Engineer: The target is 5-formyltetrahydrofolate cyclo-ligase from Thiopseudomonas alkaliphila, paired with an 84-residue minibinder.

Target sequence: MNLNLAPTDLSNRRLLRAQLRKLRRSLSAVQQQQASLKVIKHLRSHPWYWSAQHIALYQAADGELNLAPLINVLLADKKMVYLPVLAKWPRTQMSFQRITADSCYQANRFGLAEPLSNASQQRSAWALDLVLMPLVGFDKQGNRLGMGGGFYDRAFASVRVKQPKLMGVAHSVQQVEQLTAAAWDVPLDAVLTEQQLTVFTTD

Starting binder: SMESLLRSIISILESITEALASIVEFLKNLTKKLAKAGDEKNADRANRLYVFFFSVYYDVRMIAEAVFDALDEYLEEQKKKKKN

The predicted pose of the binder on its target:
């Protein structure tokens, strides 16, 4: 289905986001728990995981695929693990804070848990190896739909720096037939769902 | 009406995002062209402008989301008044 989802069509994109968020929230607790375990298996079976040392991920909210069990696996596999922290200024800037088993957390201005900020333990977005980011929707070509604020798009916008591998994380039910991407959208290198890890070949 | 006002603001914001999207696309392409031509100083200047307008584009989209939230809240309040 070819949806009219031009990036400037704010009304239709908002409607699609609402529909997919409702679908994501409808998953049972058992489905969520199984998805969390299946994504660990799929990720650890892929060479990008074993070649990556600096890995960023997210803390799940609003029905997002829960990566908390993966954090424990990453730390056990001796990876350097990061979570996003929202800057006070500029308010749309996102930094990547290293975490350990002993990290402390607080609510950010959106009410979401984030680790306590420590500038000496932060890593530049371009210096990460692998970034696991949440999605609202995705298509078979690797086009994605996010929450609309563009925090990840802003973090990886520059075309003058080397980018890490960008992997979207979603439940398989969040897949749509086709999304229209803006030319400036930051593309995904892969998508990870409870069913599989799919790499998008660009060369 | 309040609904009409909010929808008018959204329409204006959509027009602004379309203009910003054009600027963003132009600057991204210019950055790539200058880099390919070996003009590294101007490629860096174009990239800084690209990142700046990219951020402004998303700031306007965030404002639009706030206006959409206000419209949704207003419409839900009107539904509750009609049911009562």
């Amino acid at each position: 289905m070819n949806l009219n989802l031009a990036p400037t069509d704010l009304s239709n994109r908002r409607l699609l986001r609402a529909q997919l968020r409702k679908l994501r929230r409808s998953l049972s607790a058992v489905q969520q728990q199984q998805a969390s375990l299946k994504v660990i298996k799929h990720l650890r079976s892929h060479p990008w995981y074993w070649s990556a040392q600096h890995i960023a991920l997210y803390q799940a909210a609003d029905g997002e695929l829960n990566l908390a069990p993966l954090i424990n696996v990453l730390l056990a596999d001796k990876k350097m693990v990061y979570l996003p922290v929202l800057a006070k200024w500029p308010r749309t800037q996102m930094s990547f804070q290293r975490i350990t088993a002993d990290s402390c957390y607080q609510a950010n201005r959106f009410g979401l848990a984030e680790p306590l900020s420590n500038a000496s333990q932060q890593r530049s977005a371009w210096a990460l190896d692998l970034v696991l980011m949440p999605l609202v929707g995705f298509d078979k070509q690797g086009n994605r739909l996010g929450m609309g604020g563009g925090f990840y798009d802003r973090a990886f916008a520059s075309v003058r720096v080397k980018q890490p591998k960008l992997m979207g994380v979603a439940h398989s039910v969040q897949q749509v037939e086709q999304l229209t991407a803006a030319a400036w959208d930051v593309p995904l290198d892969a998508v990870l769902t409870e069913q599989q890890l799919t790499v998008f070949t660009t060369d | 009406s309040m609904e009409s006002l909010l929808r008018s603001i959204i329409s204006i914001l959509e027009s602004i995002t379309e203009a910003l999207a054009s600027i963003v696309e132009f600057l991204k392409n210019l950055t790539k062209k200058l880099a390919k031509a070996g003009d590294e100083k101007n490629a860096d200047r174009a990239n800084r402008l690209y990142v700046f307008f990219f951020s402004v584009y998303y700031d306007v989209r965030m404002i639009a989301e706030a206006v959409f939230d206000a419209l949704d809240e207003y419409l839900e309040e009107q539904k509750k008044k009609k049911k009562n």

What is the site like?

Analyst: Two binder helices lie across target helices and loops, covering P7 to R17, G148 to R160, and A183 to D185. All the structures and binding effects we discuss are computed predictions rather than measurements.

Engineer: What does the binder edit D44Y do?

Analyst: The modelled interface deteriorates. On the second helix, D44 forms a salt bridge with target R160, and tyrosine removes that charge. This is a plausible cause, though the new design cannot be placed reliably.

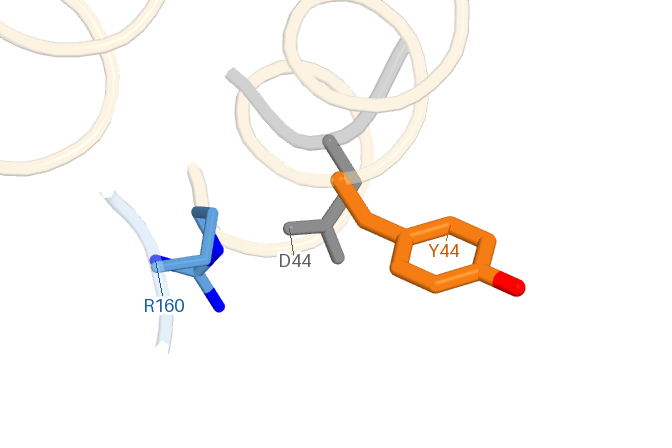
D44Y beside target R160, with the old side chain gray, the new one orange and the target blue. Each close-up shows one of several predicted models, with close polar atoms joined by dashes; the text counts only contacts that most of the models share.

Engineer: And V24Y with A35L, on the first helix?

Analyst: The modelled interface deteriorates, leaving no dependable pose. Binder V24 rests against target W184, while A35 only grazes target R160. Tyrosine may be too bulky, but either edit could be responsible.

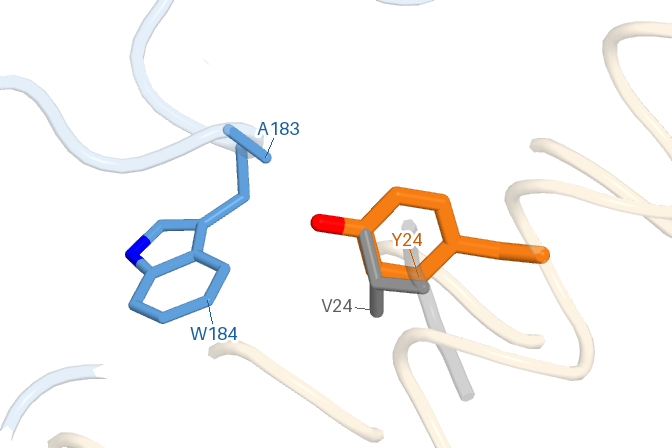
V24Y near target A183 and W184.

Engineer: What about E14D with Y50R?

Analyst: This pair makes the modelled interface deteriorate. Binder E14 touches target L10 and hydrogen-bonds to the S11 backbone, and binder Y50 lies against target W184. A shorter acid or a charge replacing the ring could disturb these contacts, but the new arrangement is uncertain.

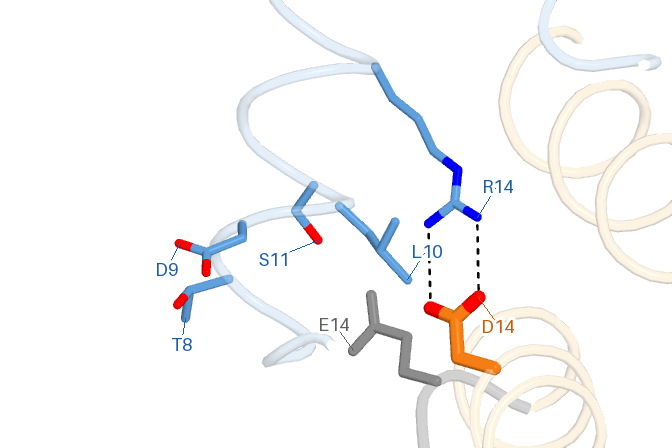
E14D among target T8, D9, L10, S11 and R14.

Engineer: How does F68Y fare?

Analyst: The modelled interface is about unchanged, so the parent sequence stays. Either ring covers target L10, S11 and R14. The hydroxyl adds no evident bond, and binder E14 and Y57 lose hydrogen bonds to the target backbone.

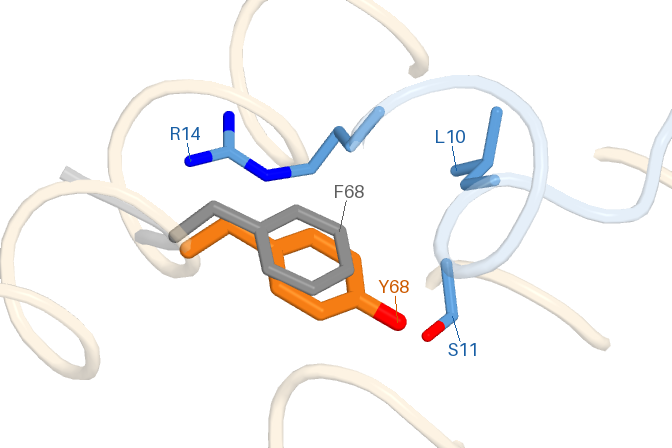
F68Y beside target L10, S11 and R14.

Engineer: What happens with N47S and S55A?

Analyst: The modelled interface deteriorates sharply, with no reliable placement. Binder N47 hydrogen-bonds to target S158 and the V159 backbone, and binder S55 to target R154. Serine may fall short at 47, and alanine lacks a hydroxyl, so two polar attachments on the second helix may suffer together.

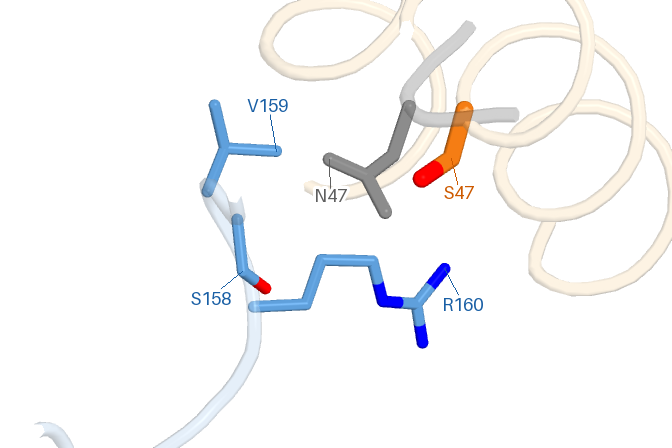
N47S near target S158, V159 and R160.

Engineer: And E40Y with N47W?

Analyst: There is a large deterioration in the modelled interface. Tyrosine cannot keep binder E40's salt bridge to target R160, and tryptophan may crowd the loop that N47 bonds to. The pose is too uncertain to confirm either explanation.

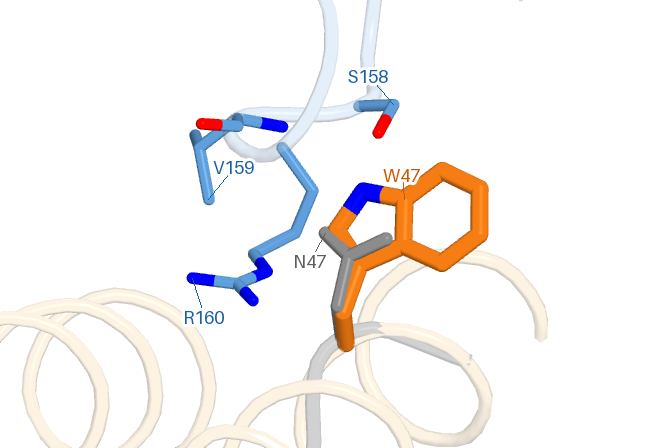
N47W, laid onto the earlier design's pose, with target S158, V159 and R160.

Engineer: What comes of T17P with R61K?

Analyst: The modelled interface holds roughly level, and neither edit is kept. Binder T17 only brushes target T8 and L10, while binder R61 touches L10 but sits near the target's positive R13 and R17. Neither replacement makes steady contact, so reduced repulsion may offset lost packing.

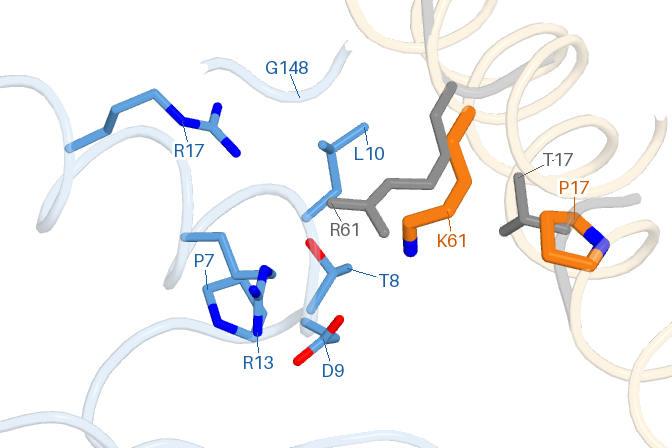
R61K and T17P with target residues including T8, L10, R13 and R17.

Engineer: How about V24L with R61E?

Analyst: The modelled interface improves, and this design becomes the parent sequence. Binder E61 forms a salt bridge with target R17 and touches G148, turning a like-charge encounter into attraction. Binder L24 keeps the contact with target W184. Charge reversal is an appealing explanation, but this design cannot separate the edits.

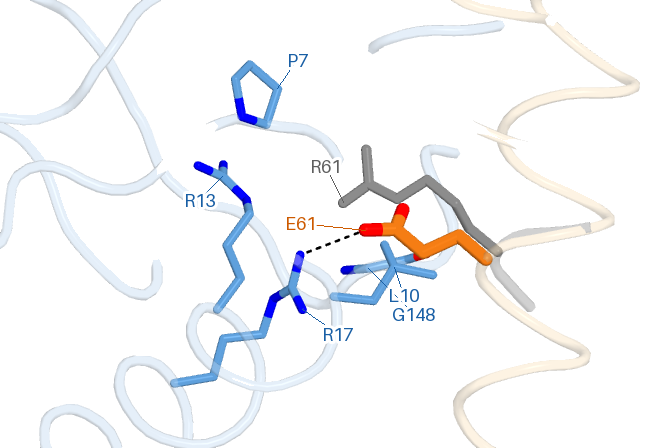
R61E near target L10, R13, R17 and G148.

Engineer: From that parent sequence, what does L24K do?

Analyst: The modelled interface deteriorates greatly. Leucine packs against target W184, whereas lysine only skims W184 and D185, and some other first-helix contacts disappear. This single edit suggests that the tryptophan needs a nonpolar partner here.

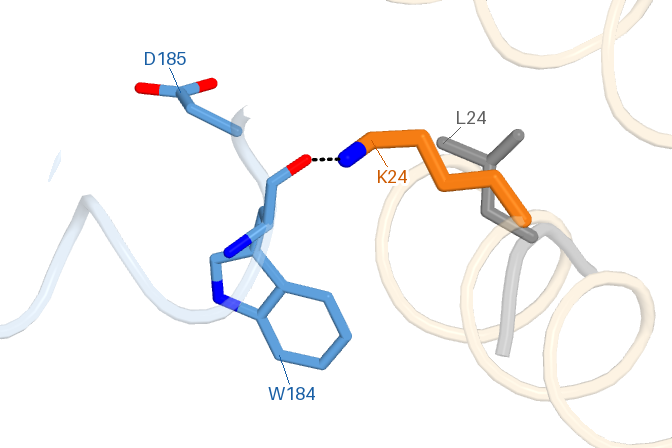
L24K beside target W184 and D185.

Engineer: And Y58E with F68K?

Analyst: The modelled interface deteriorates severely. Binder Y58 lies over target G149 and G150 and hydrogen-bonds to D153; glutamate loses that bond and puts negative charge beside the aspartate. Binder K68 still meets target L10 and R14 but loses S11. Removing either ring could contribute.

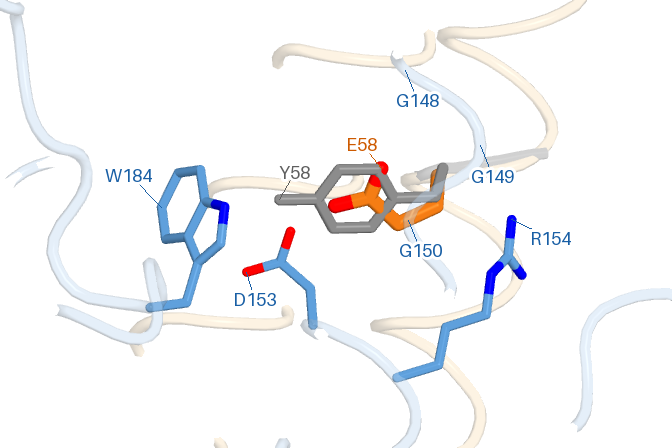
Y58E with target residues including G149, G150, D153 and R154.

Engineer: What about E61K alone?

Analyst: With lysine, the modelled interface deteriorates. The salt bridge to target R17 disappears, and K61 touches target L10 close to positive R13. This isolates position 61 and supports a preference for an acid there.

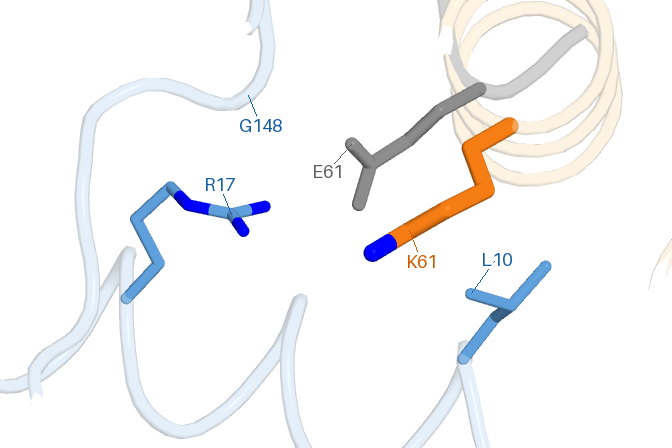
E61K near target L10, R17 and G148.

Engineer: How do A43I and E65D fare together?

Analyst: The modelled interface deteriorates steeply, and no trustworthy pose emerges. Binder A43 sits against target R160, and binder E65 bridges target R14 and R17. Isoleucine might crowd the first site, or aspartate might be too short for the second.

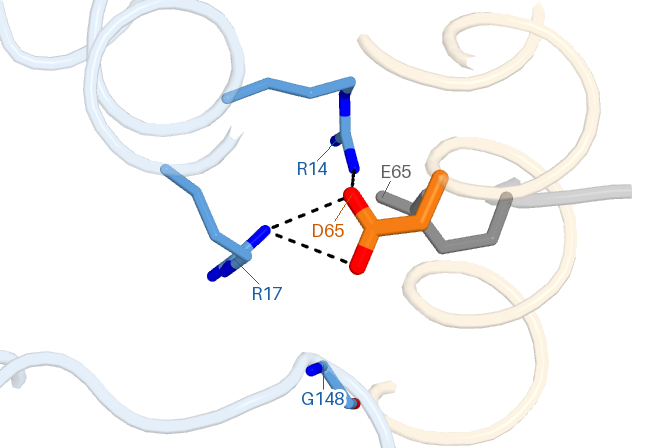
E65D near target R14, R17 and G148.

Engineer: And N47D with S55N?

Analyst: The modelled interface improves, so both join the parent sequence. Binder D47 keeps the hydrogen bonds to target S158 and the V159 backbone, and its charge may suit nearby R160, although no salt bridge appears. Binder N55 keeps the bonds to target R154 and adds packing against it. Binder Y58 loses its bond to target D153, and neither edit can be credited alone.

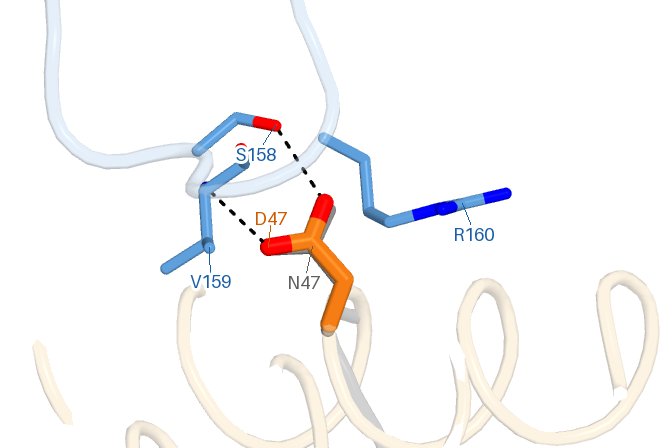
N47D beside target S158, V159 and R160.

Engineer: What follows from E14D with L24I?

Analyst: The modelled interface deteriorates. Binder D14 gains a salt bridge with target R14 but gives up E14's contacts with target L10 and S11. Binder I24 still meets target W184, yet the first helix loses packing at target T8 and A183. Those losses seem to outweigh the added charge pairing, whichever edit causes them.

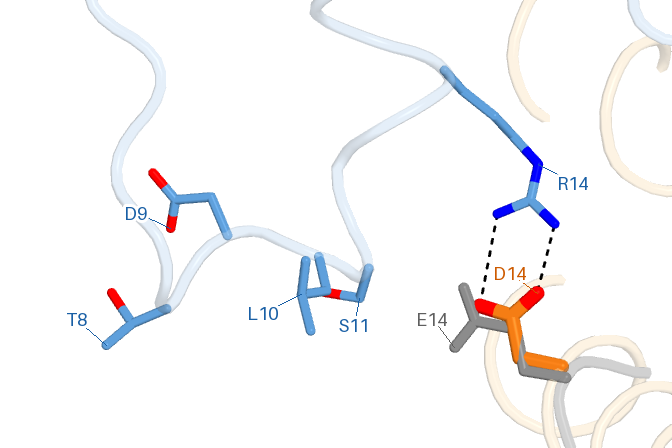
E14D with target T8, D9, L10, S11 and R14.

Engineer: What does Y50F do?

Analyst: It leaves the modelled interface much the same, and the parent sequence keeps tyrosine. Both rings contact target V159 and W184, suggesting that the hydroxyl matters little.

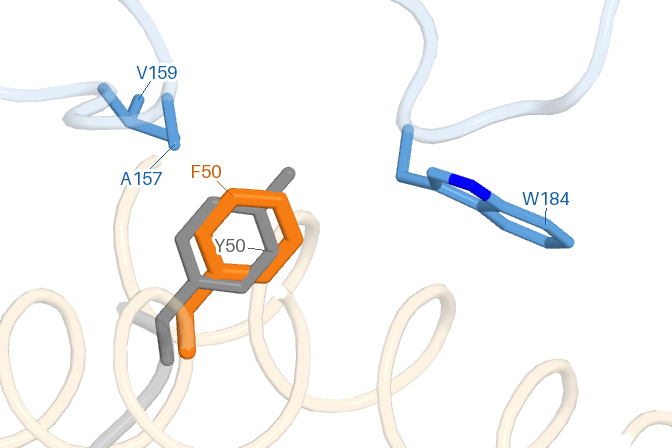
Y50F near target A157, V159 and W184.

Engineer: And N55R with M62L?

Analyst: Here the modelled interface deteriorates. Binder R55 retains only the backbone hydrogen bond to target R154, losing the side-chain bond and packing. Binder L62 touches target G149 but lacks methionine's contact with T92. Either loss could matter.

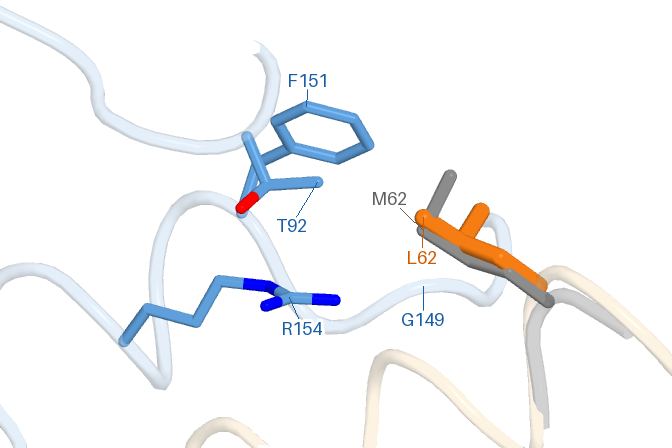
M62L among target T92, G149, F151 and R154.

Engineer: What about F54V?

Analyst: The modelled interface improves, and the edit is kept. Binder F54 contacts target D153, R154, A157 and W184, whereas valine touches only A157. However, binder Y58, one helical turn away, regains its hydrogen bond to D153 and gains packing against R154 and W184. The smaller residue may give that tyrosine room to settle.

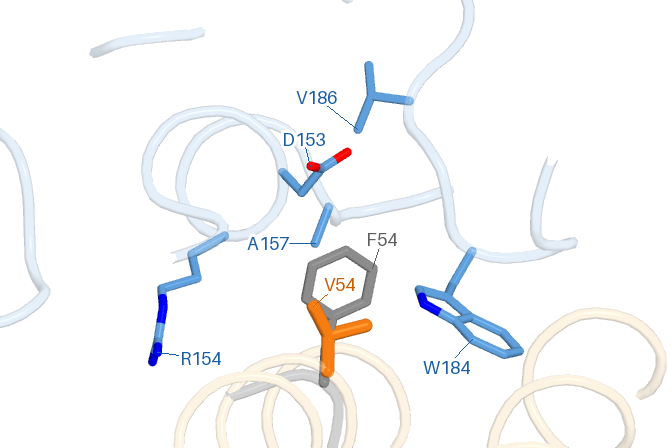
F54V with target D153, R154, A157 and W184.

Engineer: Which design is best overall?

Analyst: The one carrying V24L, N47D, F54V, S55N and R61E. Its modelled interface improves greatly over the start and is predicted with confidence.

Final binder: SMESLLRSIISILESITEALASILEFLKNLTKKLAKAGDEKNADRADRLYVFFVNVYYDVEMIAEAVFDALDEYLEEQKKKKKN

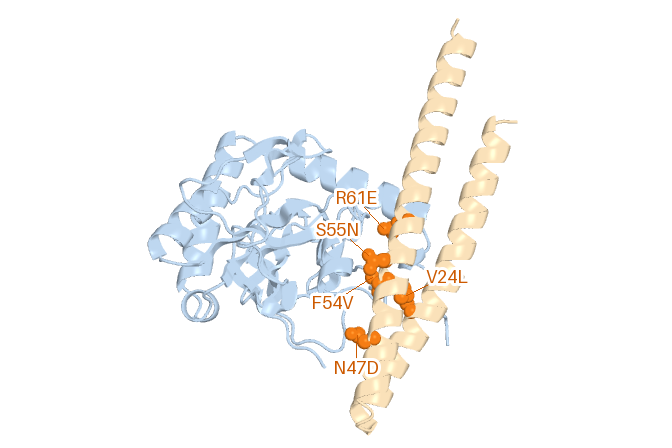
The final complex, with the target pale blue, the binder pale orange and side chains differing from the start as orange spheres.

Engineer: So what does this target want from a binder?

Analyst: The predictions favor acids facing its arginines. Binder E40 and D44 pair with target R160, D59 with target R154, E61 with target R17, and E65, D69 and D72 with target R14. Single edits support this at binder positions 44 and 61.

They also favor nonpolar cover for target W184, with leucine at binder position 24 and an aromatic ring at 50. In the middle of the second helix, a small valine at 54 suits tyrosine at 58, while either phenylalanine or tyrosine at 68 covers target L10. Compact hydrogen-bonding residues, binder D47 and N55, are favored as a pair against target S158 and R154.

The predictions argue against lysine at binder position 24 or 61 and tyrosine at 44. Less certainly, because the edits come in pairs, they discourage shortening binder E14 or E65, serine or tryptophan at 47, alanine or arginine at 55, and an acid at 58 beside target D153.